Target: DUF192 domain-containing protein from Actinomycetes

Target sequence: MARRWRDGAATLRTPQAEVPLRVAASYRARTRGLLGETGIEGALLLTPASSVHTVRMRFAIDVAYLDLKLRVVAVRTMRPGRIGRPRLLARHVLEAEAGALARWGVRRGVTLEVG

Starting minibinder sequence: KKKRLIAVEITIEAKNGTKTTMTILIEDPGNFKPGDEVKAWFDKNDNLHLKFPGVKKPIVIPELDPPDPNDPKEPDDGDVYTPSARVYPLPPDD

The two are predicted to dock like this:
Amino acid sequence: MARRWRDGAATLRTPQAEVPLRVAASYRARTRGLLGETGIEGALLLTPASSVHTVRMRFAIDVAYLDLKLRVVAVRTMRPGRIGRPRLLARHVLEAEAGALARWGVRRGVTLEVG
Amino acid sequence: KKKRLIAVEITIEAKNGTKTTMTILIEDPGNFKPGDEVKAWFDKNDNLHLKFPGVKKPIVIPELDPPDPNDPKEPDDGDVYTPSARVYPLPPDD
């Protein structure tokens, strides 16, 4: 709750990987998301967020809903043009290339680090 | 074919009053402008419907399939989510 999130670059640390992270904290950045892109290197963190959509996206993604302490509460793969229902405990949504979260060991119950 | 995008801000309220907001960009189904209301609801399958005044059919944004087989124990929170929606200013151009 005390951490202030700002747009910009960071590093995501998972059990099996360290990857580049983009943080989308502003309204503009969260609304833009991955729109117009054909893929993603690393991951995108939407914060604050309790739900997610892929409307007008050009590729499928993996998403993880994260609670306030960056613990994974749900993981989904989403095709373009979808909405993911809200999770009451989620405060962040992590987006990555389809298949990436599994490769990085990101699954329900895992706590991630952002630096 | 119309290529103009509009922003639709969707506010989703949980039964306990907690709100979350997302904004989607869609092709304008008419000549809608910021401030215009859009009727929104989730159907029984959690698909989001957006009904624009004067547009014959709702825009439907499907929810994902039933609970992910790789996460079959995700708790059902049992909550009722109430969406509301409004056309919103587009973010500044990139």

Every structure here is predicted, and every outcome comes from comparing computed interfaces rather than from measurement.

## Mutant 1: M22F

Problem: How does M22F, in the binder's second strand, compare with the starting sequence?

Solution: It underperforms in silico and is dropped. Methionine lies against target S51, H53 and I83, while phenylalanine keeps only the last two. Distant contacts with target Y27, R28 and R32 also disappear, suggesting that the rigid ring fits less well than a flexible chain and shifts the binder.

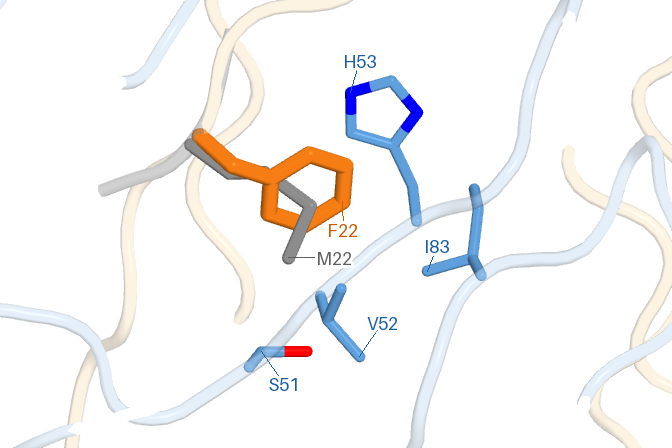
M22F beside target S51, V52, H53 and I83, with the old side chain gray, the new one orange and target residues blue. Dashes in these pictures mark polar contacts in a single prediction; a bond that most other predictions lack is treated as absent in the text.

## Mutant 2: P92M

Problem: What does P92M do in the binder's C-terminal loop?

Solution: The prediction is about level, so the parent sequence stays. Methionine gives up proline's packing against target R28, and a few contacts elsewhere go too. The backbone hydrogen bond to R28 survives and may matter more than the side chain.

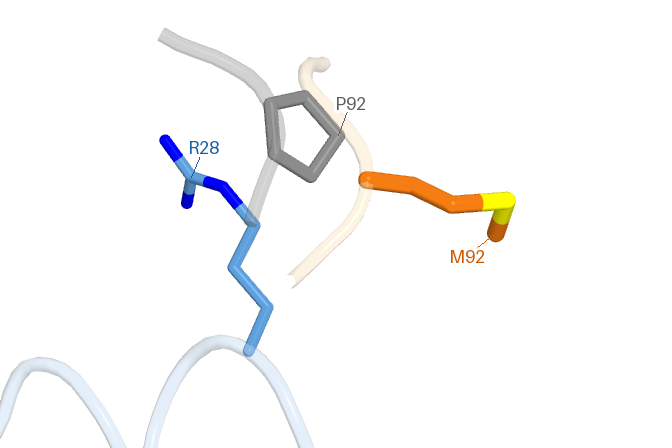
P92M beside target R28.

## Mutant 3: K73R

Problem: K73R exchanges one positive residue for another in a binder loop. What follows?

Solution: The mutant roughly ties in silico and is not kept. Lysine only grazes target R108, whereas arginine sits near the like charge of target R76. New hydrogen bonds from the backbone of binder E63 and L64 to target R82 and I83 may offset any repulsion.

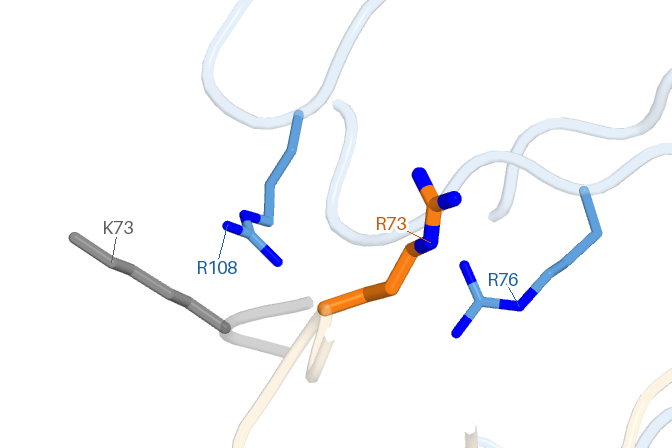
K73R with target R76 and R108.

## Mutant 4: D71K and Y88Q

Problem: How do two binder loop changes, D71K and Y88Q, fare together?

Solution: They come out ahead in the prediction, and both enter the parent sequence. Binder D71 forms salt bridges with target R76 and R108, while K71 finds no lasting partner. Binder Y88 rests against target Y27, which Q88 merely brushes.

Elsewhere, binder T20 gains a hydrogen bond to the backbone of target S50, and binder D46 replaces E74 in pairing with target R85. The local losses do not explain the improvement, and neither change can be credited alone.

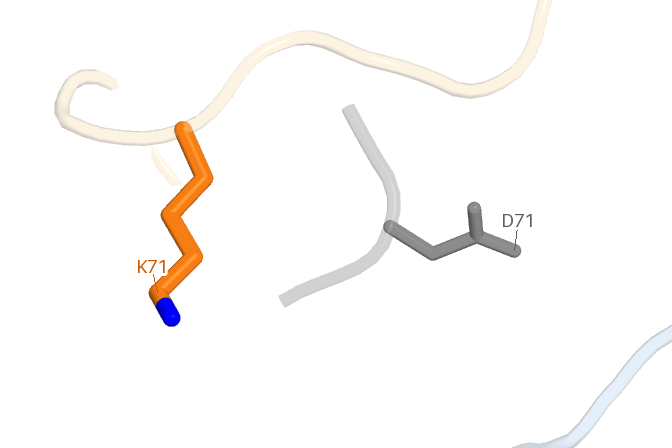
D71K, with the old binder superimposed on the new pose.

## Mutant 5: I24N

Problem: What is the effect of I24N in the binder's second strand?

Solution: It comes out far behind in the prediction, so I24 stays. Isoleucine nestles against target H53 and V55, but with asparagine the binder cannot be placed reliably on the target. A plausible reason is that this site needs a hydrophobic, strand-favoring residue, and a polar amide is costly to bury.

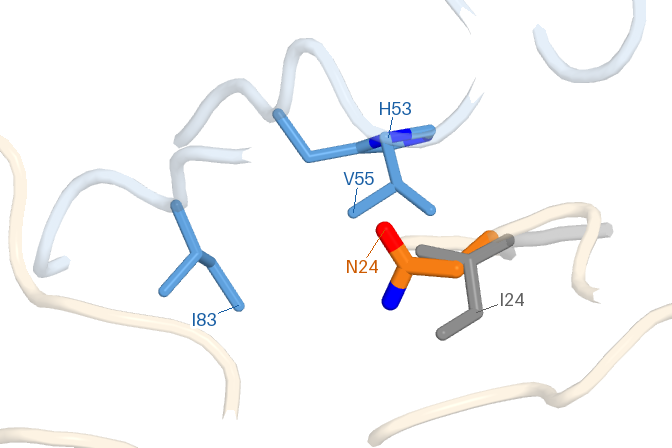
I24N with target H53, V55 and I83.

## Mutant 6: Y81W

Problem: Y81W enlarges an aromatic residue in a binder loop. How does it compare?

Solution: It outperforms the parent sequence in silico and is carried forward. Tyrosine contacts only target P86, while tryptophan spans P86, R87 and L88. Its broader ring system probably helps by covering more of this target loop.

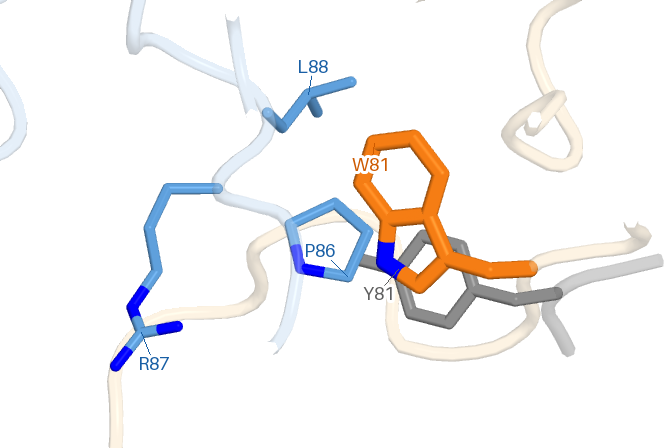
Y81W beside target P86, R87 and L88.

## Mutant 7: I12F

Problem: What happens with I12F in the binder's first strand?

Solution: The mutant comes out ahead in the prediction and becomes the parent sequence. Both side chains meet target P86. Binder T20, L64 and D79 gain packing against target P86, I83 and L88, respectively, although T20 loses its hydrogen bond to target S50 and binder I24 loses target V55. The larger ring may fill the space beside P86 better and settle neighboring residues against that loop.

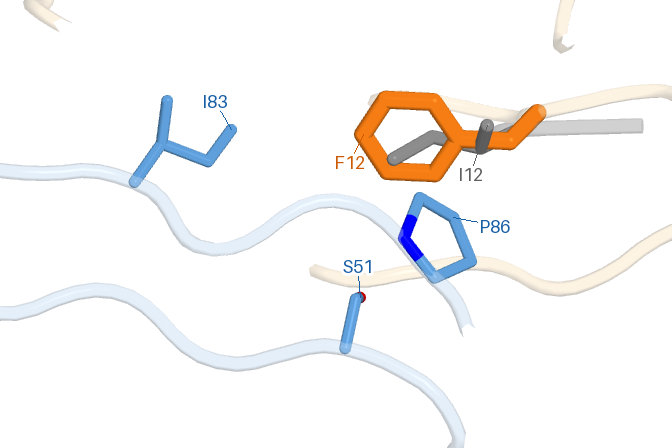
I12F with target S51, I83 and P86.

## Mutant 8: D79V

Problem: D79V replaces a charge with a hydrophobic group in a binder loop. What is the result?

Solution: Little changes in silico, and D79 remains. Either residue leans on target L88, and binder D77 adds a hydrogen bond to that leucine's backbone. A more hydrophobic partner for L88 appears to offer no clear advantage.

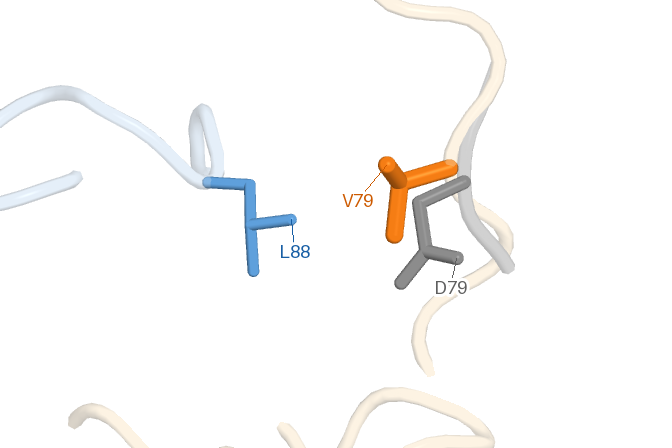
D79V next to target L88.

## Mutant 9: E63F

Problem: How does the binder loop change E63F fare?

Solution: It draws about level with the parent sequence in the prediction and is set aside. Glutamate's salt bridge with target R85 gives way to packing against G84 and R85, plus a backbone hydrogen bond to R82. Binder L64 loses target I83, and binder P92 its hydrogen bond to target R28, so gains and losses may cancel.

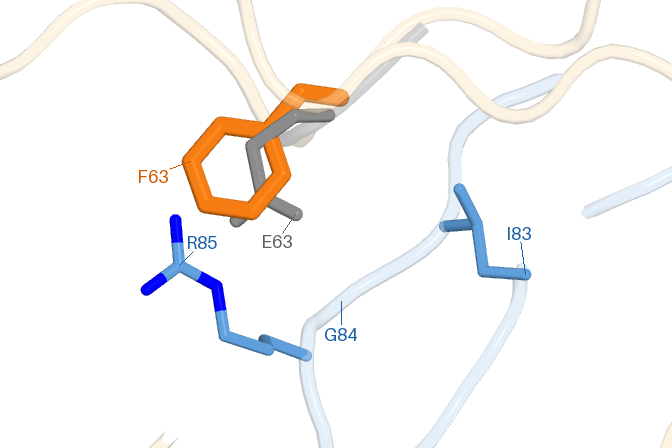
E63F with target I83, G84 and R85.

## Mutant 10: F12V

Problem: Where does F12V, in the binder's first strand, rank?

Solution: It underperforms in silico, so F12 is retained. Valine still reaches target P86, but binder T20, M22 and L64 lose their respective contacts with target P86, V52 and I83. Since phenylalanine also beats isoleucine, its bulk or flat shape seems to support the surrounding packing.

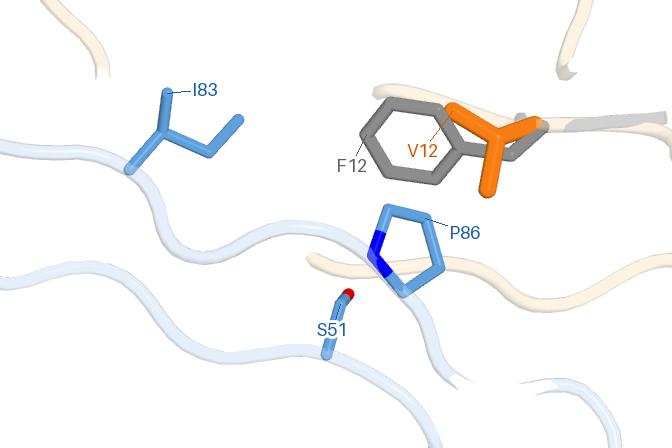
F12V with target S51, I83 and P86.

## Mutant 11: E63G

Problem: E63G removes a side chain from a binder loop. What follows?

Solution: The predicted outcome is essentially unchanged, and the parent sequence stands. The salt bridge to target R85 is replaced by a backbone hydrogen bond to R82. Binder E74 pairs with target R87, while binder D79 leaves target L88. With glutamate, phenylalanine and glycine all comparable, this side chain appears dispensable.

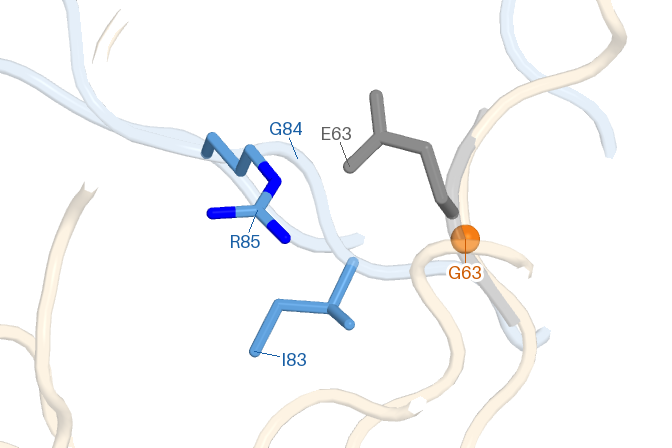
E63G beside target I83, G84 and R85.

## Mutant 12: A14L

Problem: What does A14L do in the binder's first strand?

Solution: It roughly matches the parent sequence in silico and is not adopted. Leucine, like alanine, only skims target L88, so the position probably lies too far out for extra bulk to count. Binder E74 and D76 gain salt bridges to target R87 and binder D79 loses L88, with no clear net effect.

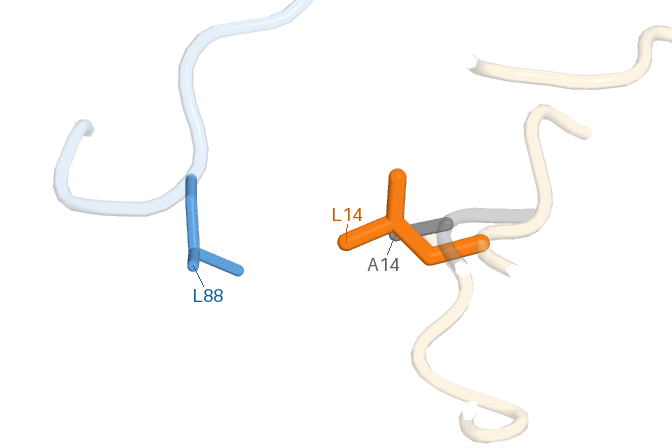
A14L near target L88.

## Mutant 13: L64Y

Problem: L64Y puts an aromatic ring into a binder loop. How does it compare?

Solution: The prediction is a near tie, and L64 stays. Both residues contact target R76, M78 and G84 and share a backbone hydrogen bond with I83. Tyrosine trades packing against I83 for R82 and adds a hydrogen bond to target R87. The shared contacts may already supply most of what this site offers.

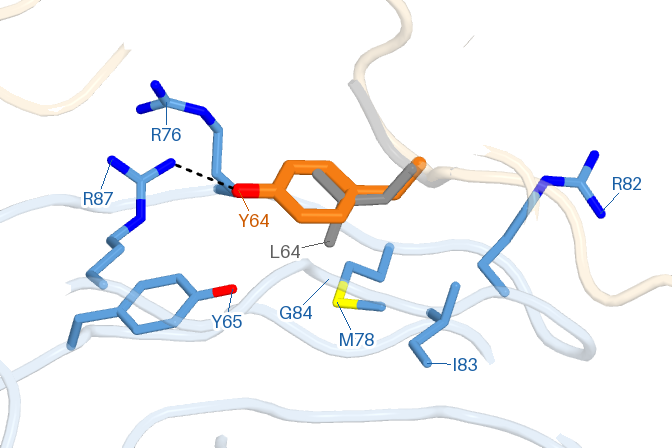
L64Y among target Y65, R76, M78, R82, I83, G84 and R87.

## Mutant 14: I61L

Problem: What comes of I61L in the binder's fifth strand?

Solution: It performs about equally in silico, leaving the parent sequence in place. Leucine keeps isoleucine's contacts with target V55 and I83 but not R82, while a few contacts shift elsewhere. Either isomer seems able to cover this hydrophobic pair.

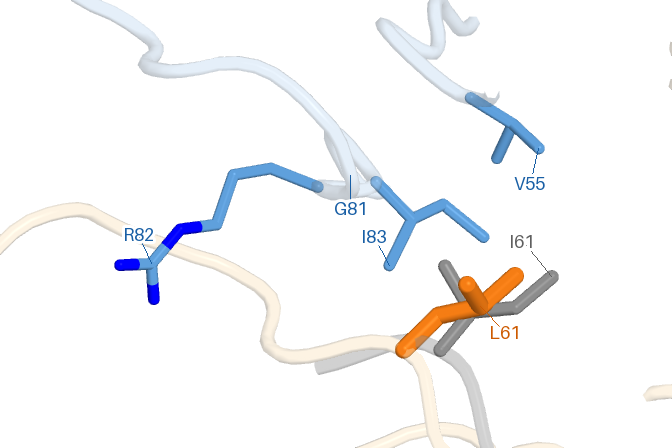
I61L with target V55, G81, R82 and I83.

## Mutant 15: D76E

Problem: D76E lengthens an acidic side chain in a binder loop. What is the effect?

Solution: The mutant is neither clearly ahead nor behind in the prediction and is not kept. Aspartate hardly reaches target V73 and R87, whereas glutamate lies against R87. It forms no salt bridge there, which may be why the added reach brings little.

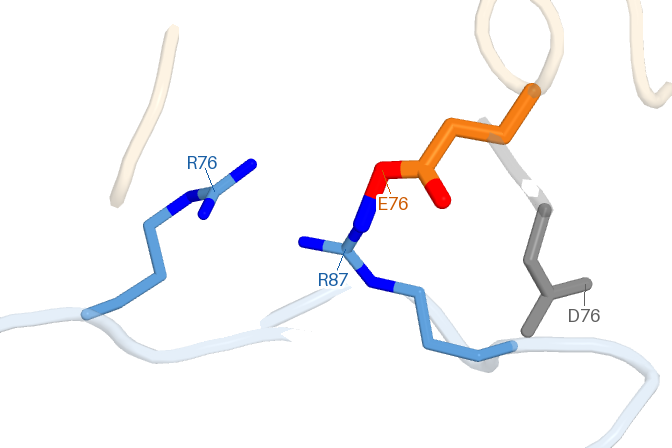
D76E with target R76 and R87, the old binder superimposed on the new pose.

## Mutant 16: L25Y and D79Y

Problem: How does the binder fare with L25Y in its second strand and D79Y in a loop?

Solution: The pair comes out behind in the prediction, and neither is adopted. Both tyrosines keep the old partners: target T31 and L35 at position 25, and target L88 at position 79. Binder D76 and D77 gain polar contacts, but binder L64, P89 and D93 lose contacts with target I83, Y27 and R32, respectively. Added bulk may disturb the fit, though neither change can be blamed alone.

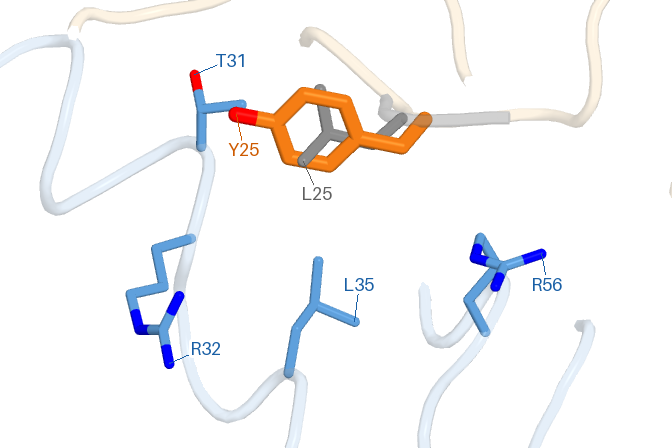
L25Y with target T31, R32, L35 and R56.

## What the predictions favor

The best design carries I12F, D71K, Y81W and Y88Q. It far outperforms the starting sequence in silico, and its interface is predicted with confidence.

Best sequence: KKKRLIAVEITFEAKNGTKTTMTILIEDPGNFKPGDEVKAWFDKNDNLHLKFPGVKKPIVIPELDPPDPNKPKEPDDGDVWTPSARVQPLPPDD

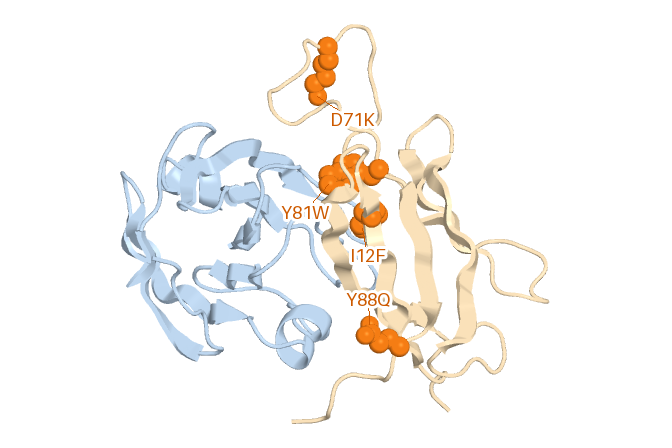
The whole final complex, with the target pale blue, the binder pale orange and side chains that differ from the start as orange spheres.

The predictions favor large aromatic residues around target P86: phenylalanine at binder position 12 and tryptophan at 81, which also hydrogen bonds to the P86 backbone. In the binder's second strand, they favor flexible M22 against target S51 to H53 and I83, and hydrophobic I24 against H53. Binder L25 covers target T31 and L35, though it is never varied alone.

Near target I83, binder position 61 accepts isoleucine or leucine, and 64 accepts leucine or tyrosine. Acidic binder loop residues pair with the target's many arginines, yet individual salt bridges, such as that of binder E63, appear expendable. The single changes tried at binder positions 14, 63, 73, 76, 79 and 92 make little difference.

For predicted binding, the main thing to avoid is a polar residue such as asparagine at binder position 24, followed by phenylalanine at 22, a small side chain at 12, and tyrosines at 25 and 79 together.